# Nanobody designs against a P-II family nitrogen regulator

The target was a P-II family nitrogen regulator from a Planctomycetota bacterium, and the binder was a 118-residue nanobody. All structures and outcomes here were computed, and none was confirmed by experiment.

Target sequence: MKLVVGIVRPERLEAVKEELARAKVFRLTVSDAQGFAPTDGPGAASAAAAYARAAGGAEPVRKVKLEVAVNEPFVEPTVQAILRGANGGEGASNSSGGDGVVFVLPLDEAVRIRTGERGPEAI

Starting design: QVQLVESGGGLVQAGGSLRLSCAASGSTFPPDAMGWYRQAPGKQRDFLAVILDDGRAYYADSVKGRFTISRDNAKNTAYLQMNSLKVEDTAVYYCAANLNGRLSFQYWGQGTQVTVSS

The two are predicted to dock like this:
């Protein structure tokens, strides 16, 4: 079992949900998040200047965190669905810092609250 | 009640090819997902490949490029084409299927033996 965590731009959330549904991933948890990264666009005067401005004072960027618990066969379908949904926008990934990230974490145990089922059958 | 029956296993020389089939019966709808696993003696069951009902396929790294999963929804059948077989591919191969949108395989075949000889 793995926990797939996607950090994506809020405007990409609906596209990511559509791709997840195509992959038969219908259960996810969504939460609001803030990212901290250099805000300079392409052609910034220097990376050093961008980081100097960010030292303890970087403007937060609104992000969405997605969490999906999956069994091994569905890890790659889920990751690819998030990647496709997050990257499908025209030109947006080229004009801003950081387009998001997907983490794949080990998940030692899941317990279904309604039934008490444990492990792969819980999800 | 869905039943899965694997076929196409047998003895093959290293470097050879084999095609496994898995027929699903007892369902009025194609499975949401069908997949293949294998289990060598004394080892845990390993995931190999999964195919969704829209034909999207995903592979474990250990078999990517050598194995191809496909399905025929009209026949409720999944296939595993295995190329460039190695002695370490010797195992019992299991088909699995999922219905009802859960991300766990609910139905399993009895398995078919694949033996790769040098």
């Amino acid at each position: 079992m793995k926990l797939v965590v996607g950090i994506v731009r809020p405007e990409r959330l609906e596209a990511v949900k559509e791709e997840l549904a195509r992959a038969k991933v219908f259960r996810l948890t969504v939460s609001d998040a803030q990212g901290f990264a250099p805000t300079d666009g392409p052609g910034a005067a220097s990376a050093a200047a961008a980081y100097a401005r960010a030292a303890g004072g970087a403007e937060p960027v609104r992000k969405v965190k997605l969490e999906v618990a999956v069994n091994e066969p569905f890890v790659e379908p889920t990751v690819q669905a998030i990647l496709r949904g997050a990257n499908g926008g025209e030109g947006a990934s080229n004009s801003s810092g950081g387009d998001g990230v997907v983490f794949v974490l080990p998940l030692d145990e899941a317990v279904r609250i309604r039934t008490g089922e444990r492990g792969p059958e819980a999800i | 009640q869905v039943q899965l029956v694997e076929s196409g296993g047998g003895l093959v020389q290293a470097g050879g090819s084999l095609r496994l089939s898995c027929a699903a019966s007892g369902s009025t709808f194609p499975p949401d997902a069908m997949g293949w696993y294998r289990q060598a003696p004394g080892k845990q069951r390993d995931f190999l490949a999964v195919i969704l009902d829209d034909g999207r396929a995903y592979y474990a790294d250990s078999v990517k490029g050598r194995f191809t999963i496909s399905r025929d929804n009209a026949k409720n059948t999944a296939y595993l084409q295995m190329n460039s077989l190695k002695v370490e591919d010797t195992a019992v191969y299991y088909c699995a299927a999922n219905l009802n949108g859960r991300l766990s395989f609910q139905y399993w075949g009895q398995g078919t033996q694949v033996t790769v000889s040098s």

Residues are numbered sequentially along each chain, without an antibody numbering scheme. The starting binder covered the target's helical stretch from Glu72 to Pro77, using CDR1 Ala33, framework Phe47, CDR2 Val50 and Tyr58, and CDR3 Leu103 and Phe105. Its Asp53, Asp54 and Arg56 formed salt bridges with target Lys24, Arg22 and Glu19, respectively. It served as the first lead.

## 1. Ala33 to Leu

Binder Ala33 rested against target Phe74. The Leu variant gave a predicted loss of affinity. It could not be placed reliably on the target, perhaps because the space beside the ring suited only a small side chain.

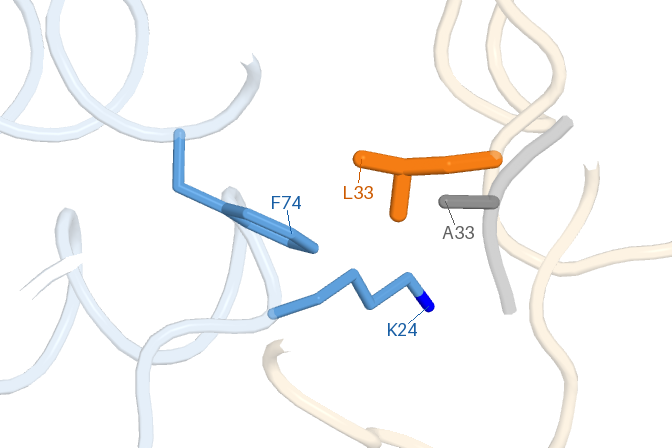
Ala33 to Leu near target Lys24 and Phe74, with the old side chain gray, the new one orange and target residues blue. In every panel, a dashed line is a polar contact in that particular model; the text follows the consensus of the predictions, so the two can differ.

## 2. Leu103 to Val

Binder Leu103 touched target Val25 and Phe74, and its backbone hydrogen-bonded to Asn71. With Val, predicted affinity stayed about level with the current lead. Val kept these contacts and added Val70 and Ile123, while binder Phe47 lost target Glu72. Leucine's extra length seemed dispensable, but the lead was unchanged.

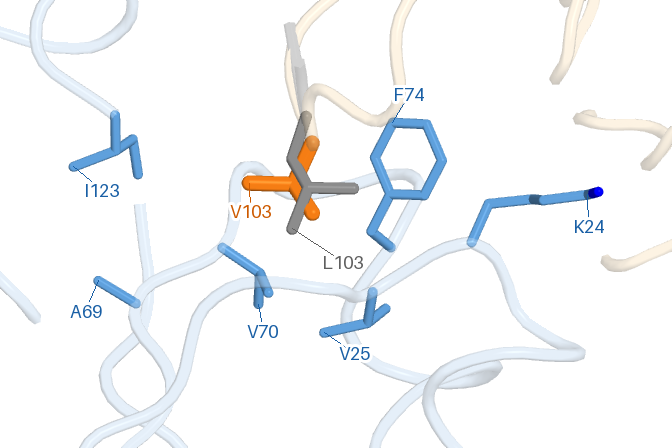
Leu103 to Val near target Val25, Val70, Phe74 and Ile123.

## 3. Tyr58 to Arg and Phe105 to Tyr

Binder Tyr58 lay against target Glu76, Pro77 and Gln80, and Phe105 against Pro73. For this pair, predicted binding was far weaker. No dependable pose emerged. Both changes made helix-facing side chains more polar, but their effects could not be separated.

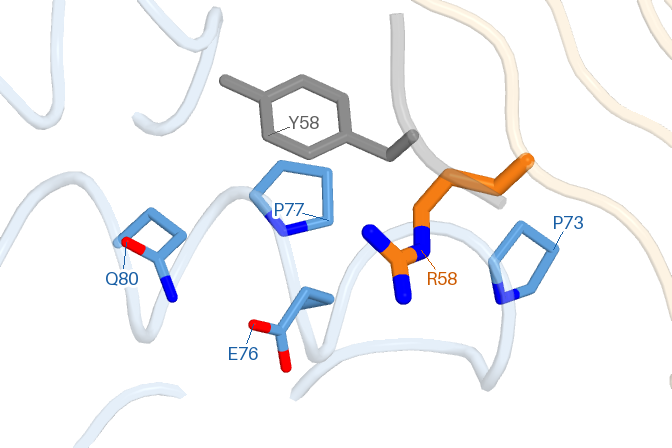
Tyr58 to Arg near target Pro73, Glu76, Pro77 and Gln80.

## 4. Tyr58 to Arg and Leu103 to Arg

Binder Tyr58 covered the helix at target Pro77, while Leu103 met Val25 and Phe74. Taking on both arginines brought a large loss of predicted binding. The placement was again uncertain. Long, charged side chains may have suited these largely nonpolar surfaces poorly, though neither was tested alone.

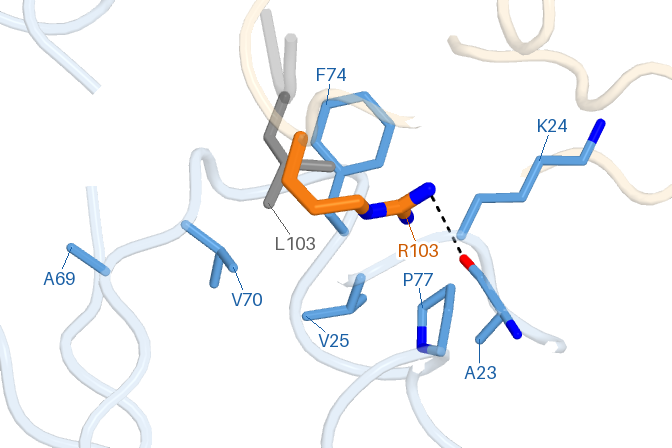
Leu103 to Arg near target Val25, Val70 and Phe74.

## 5. Leu103 to Ser

Binder Leu103 made hydrophobic contact with target Val25 and Phe74. Compared with the current lead, Ser produced tighter predicted binding and was carried forward.

Ser touched Val70 and Phe74, kept the backbone bond to Asn71, and hydrogen-bonded to the backbone of Ile123, the target's last residue. Binder Arg102 gained a salt bridge with target Glu117, although it also approached the like-charged Arg27. The small hydroxyl side chain probably let CDR3 settle against exposed backbone.

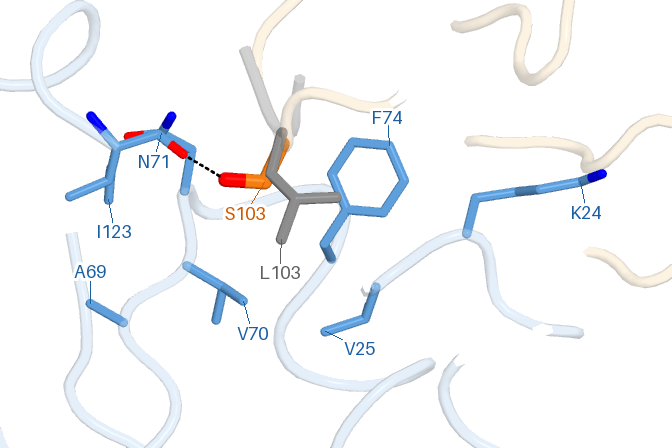
Leu103 to Ser near target Val70, Asn71, Phe74 and Ile123.

## 6. Asn100 to Gln

Binder Asn100, in CDR3, had no persistent target contact. The computed outcome for Gln was essentially flat. The longer amide found no partner either, and Asn stayed.

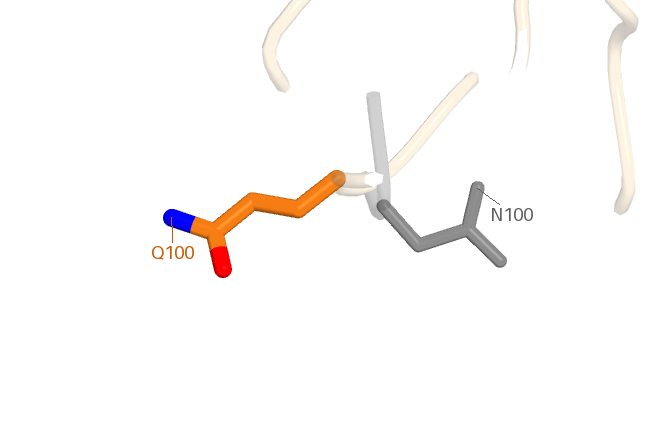
Asn100 to Gln, with no target residue close enough to draw.

## 7. Ser103 to Phe

Binder Ser103 touched target Val70 and Phe74 and hydrogen-bonded to Asn71 and Ile123. The Phe variant showed a large drop in predicted affinity. Its pose was unreliable, plausibly because the ring crowded the site and offered no hydroxyl.

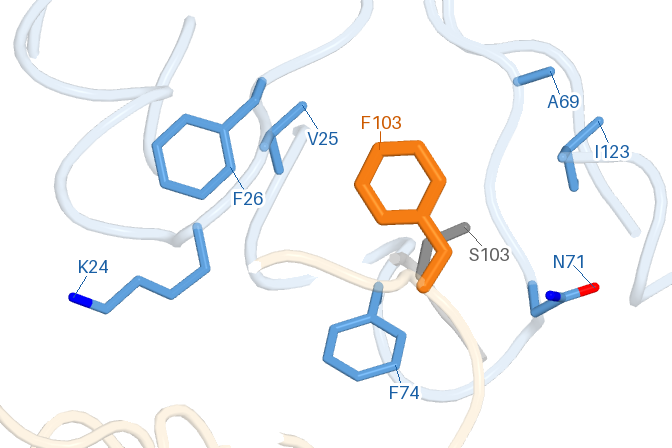
Ser103 to Phe near target Val25, Asn71, Phe74 and Ile123.

## 8. Phe29 to Arg and Pro30 to Ile

Neither of these binder CDR1 residues made steady contact with the target. Predicted affinity increased with the pair, and this design became the current lead. The new residues also stayed off the target, so contacts did not explain the gain, and neither change could be credited alone.

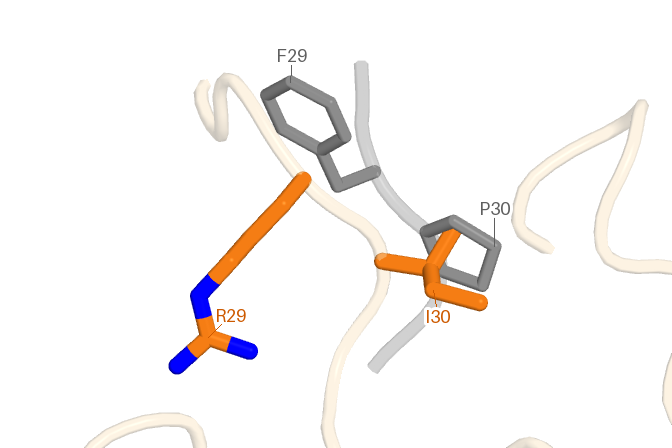
Phe29 to Arg and Pro30 to Ile, with no target residue close enough to draw.

## 9. Leu99 to Asn

Binder Leu99, in CDR3, had no lasting target contact. For Asn, predicted binding was stronger, and the change joined the lead. Asn made no steady contact either; an indirect effect on loop shape was possible but unproven.

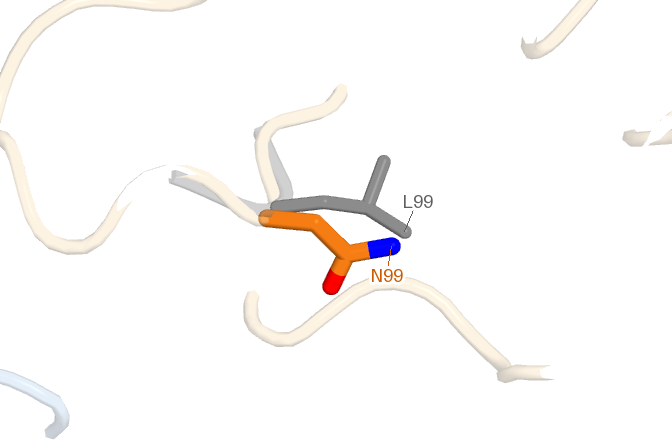
Leu99 to Asn, with no target residue close enough to draw.

## 10. Ser103 to Asn

In the current lead, binder Ser103 touched target Val70 and Phe74 and used both its hydroxyl and backbone to hydrogen-bond with Asn71 and Ile123. Adopting Asn weakened predicted binding.

Asn kept backbone bonds to both residues, but its side chain bonded to the backbone of Ala69 instead. The Phe74 contact disappeared, as did binder Arg102's salt bridge with target Glu117. Polarity alone was apparently insufficient without serine's geometry.

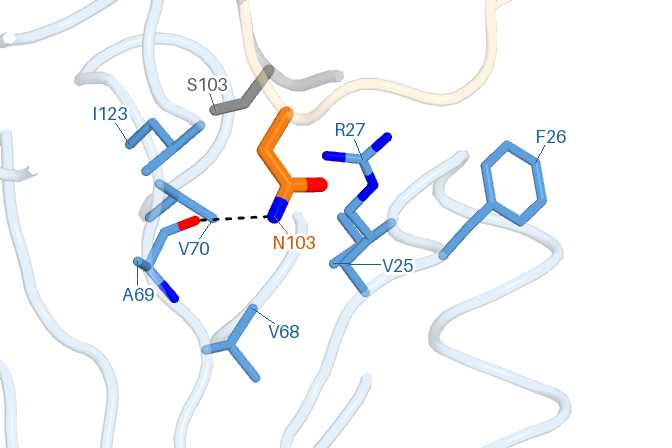
Ser103 to Asn near target Ala69, Val70 and Ile123.

## 11. Ser103 to Pro

Binder Ser103 linked target Asn71 and Ile123 through hydrogen bonds. Relative to the current lead, Pro produced looser predicted binding.

Pro touched Val70, Phe74 and Ile123 and kept backbone bonding to Asn71, while binder Asn98 reached Phe74. However, the hydrogen bonds to Ile123 and the Arg102 bridge to Glu117 were lost. Proline has neither a hydroxyl nor a backbone NH, which probably cost it that anchoring.

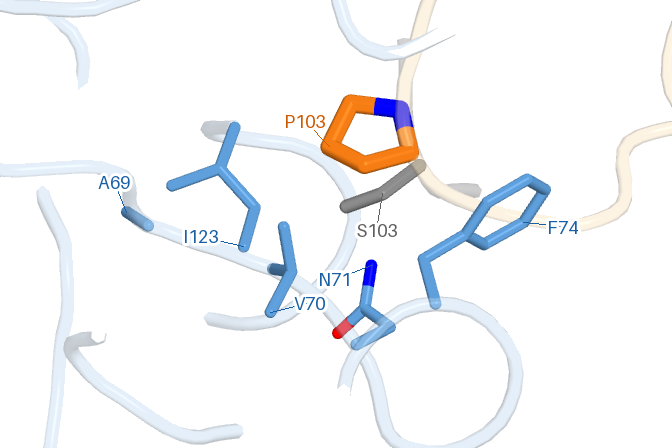
Ser103 to Pro near target Val70, Asn71, Phe74 and Ile123.

## 12. Val50 to Ser and Ser104 to His

Binder Val50 sat against target Pro73, while Ser104 only grazed Asn71, Pro120 and Ile123. The computed outcome was strongly negative for binding.

Ser50 merely brushed Pro73, and His104 made only glancing contacts. Binder Phe105 gained target Phe74, but Phe47 lost Glu72 and Ser103 lost its side-chain bonds to Asn71. Thinner nonpolar cover on Pro73, a displaced CDR3, or both could have been responsible.

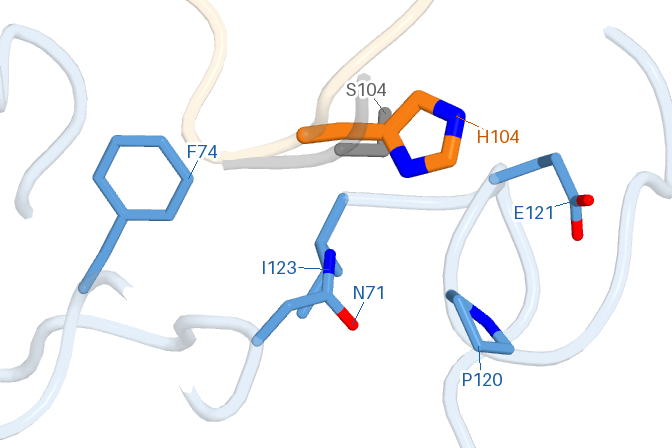
Ser104 to His near target Asn71, Phe74, Pro120 and Glu121.

## 13. Ser103 to Phe in the updated lead

Binder Ser103 still bonded to target Asn71 and Ile123, now with the changes at 29, 30 and 99 present. The Phe variant suffered a large predicted loss of affinity.

This time the ring was placed, touching Val25, Arg27, Ala69, Val70, Phe74 and Ile123. Yet the hydrogen bonds to Ile123 vanished, along with the salt bridges from binder Asp32 to Lys24 and Arg102 to Glu117. Broader contact seemed a poor exchange for these polar links.

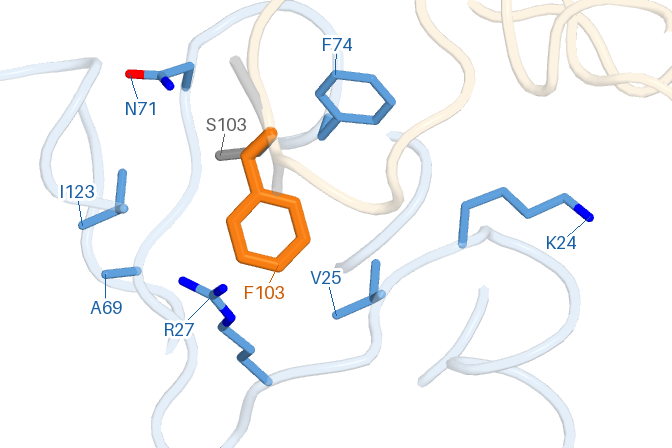
Ser103 to Phe near target Val25, Arg27, Phe74 and Ile123.

## 14. Arg56 to Gln and Asn100 to Tyr

Binder Arg56 now sat near the like-charged target Arg84, and Asn100 lightly touched Arg27. Predicted affinity fell sharply against the current lead.

Gln56 hydrogen-bonded to Arg84, while Tyr100 found no steady partner. The binder's Asp32 and Arg102 salt bridges were both lost. Any local relief of repulsion was apparently outweighed, though neither change could be singled out.

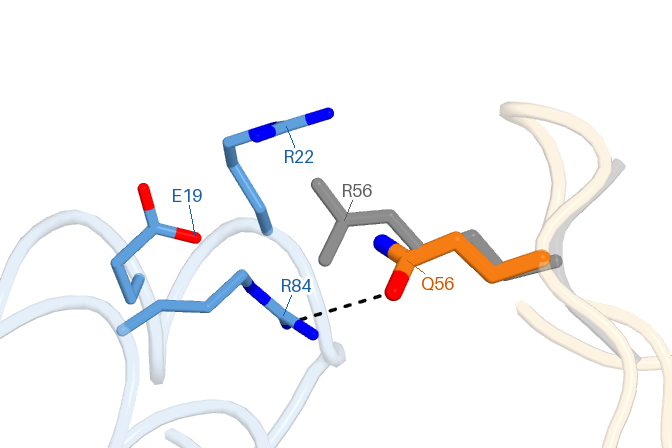
Arg56 to Gln near target Glu19, Arg22 and Arg84.

## 15. Arg56 to Lys

Binder Arg56 faced the positive charge of target Arg84. For Lys, predicted binding held about steady, and Arg was retained. Lys lay against Arg84, and keeping a long, positive side chain probably altered little.

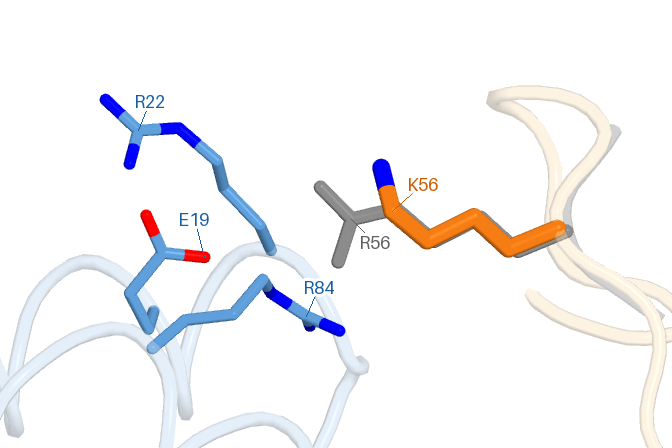
Arg56 to Lys near target Glu19, Arg22 and Arg84.

## 16. Gly101 to Leu and Ser103 to Arg

Binder Gly101 skimmed target Phe26 and Arg27, while Ser103 bonded to Asn71 and Ile123. Together the changes caused a large loss of predicted binding.

Leu101 made no steady contact. Arg103 kept a backbone bond to Asn71 but lost Ile123 and approached target Arg27 and Arg112. Binder Ser104 gained a hydrogen bond to Glu121. Charge repulsion and the loss of glycine's flexibility were both plausible causes.

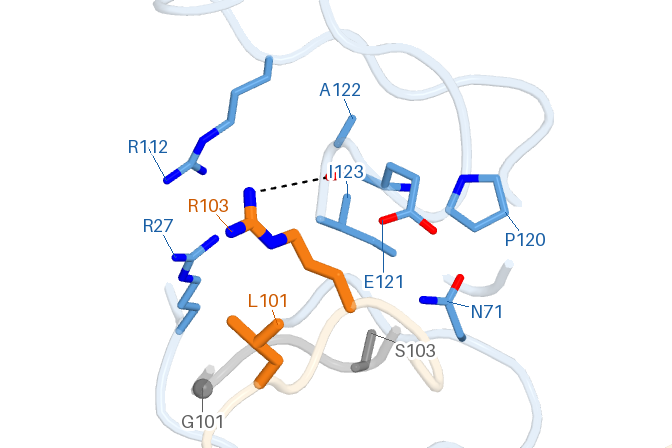
Gly101 to Leu and Ser103 to Arg near target Arg27, Asn71, Arg112 and Ile123.

## 17. Tyr58 to Leu

Binder Tyr58 lay over target Glu76 and Pro77. Compared with the current lead, Leu produced far looser predicted binding.

Leu touched the same residues, while binder Phe47 lost target Glu72 and Phe105 gained Phe74. The contacts explained little, but a flat aromatic ring may cover proline better than a branched side chain.

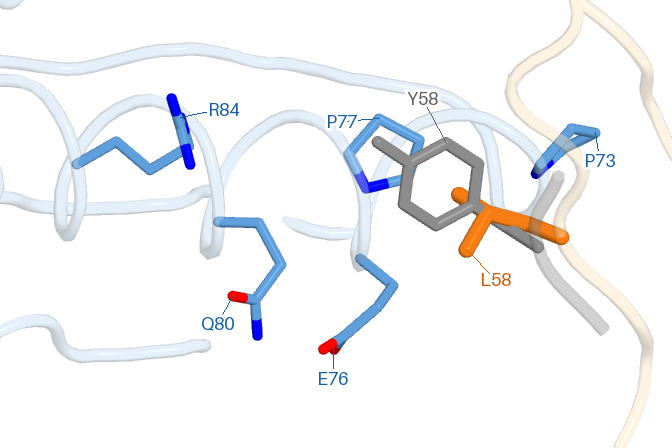
Tyr58 to Leu near target Pro73, Glu76, Pro77 and Gln80.

## The best design

Design 9 was best overall, carrying Phe29 to Arg, Pro30 to Ile, Leu99 to Asn and Leu103 to Ser. Its interface was modelled with confidence, and its predicted binding far exceeded that of the start.

Final sequence: QVQLVESGGGLVQAGGSLRLSCAASGSTRIPDAMGWYRQAPGKQRDFLAVILDDGRAYYADSVKGRFTISRDNAKNTAYLQMNSLKVEDTAVYYCAANNNGRSSFQYWGQGTQVTVSS

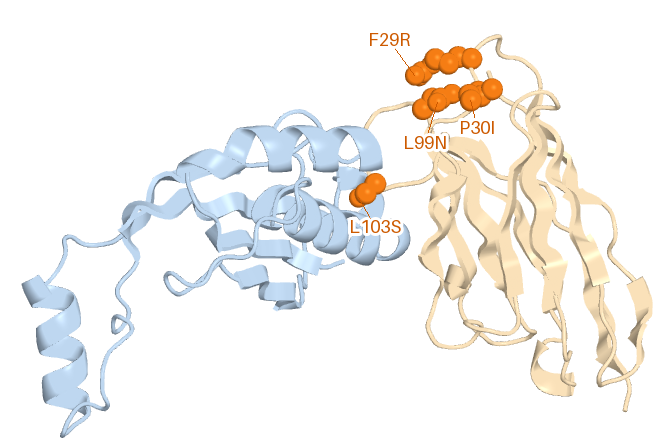
The final complex, with the target pale blue, the binder pale orange and side chains that differ from the start as orange spheres.

## What this target wants from a binder

The predictions favored close, largely nonpolar cover of the target helix: small Ala33 against Phe74, Phe47, Val50 and Phe105 around Pro73, and aromatic Tyr58 over Glu76 and Pro77. Leu was disfavored at both 33 and 58.

At binder position 103 they favored serine, which hydrogen-bonded to target Asn71 and Ile123. Leu, Asn, Pro and especially Phe fared worse, and Val only matched Leu. Every design with Arg at 58 or 103 fared far worse, though always alongside another change.

The favored design also paired binder Asp32 and Asp53 with target Lys24, and Arg102 with Glu117. That last bridge disappeared in several designs predicted to be weaker. Away from the target, the predictions favored Asn99 and the Arg29 and Ile30 pair, for reasons the contacts did not reveal.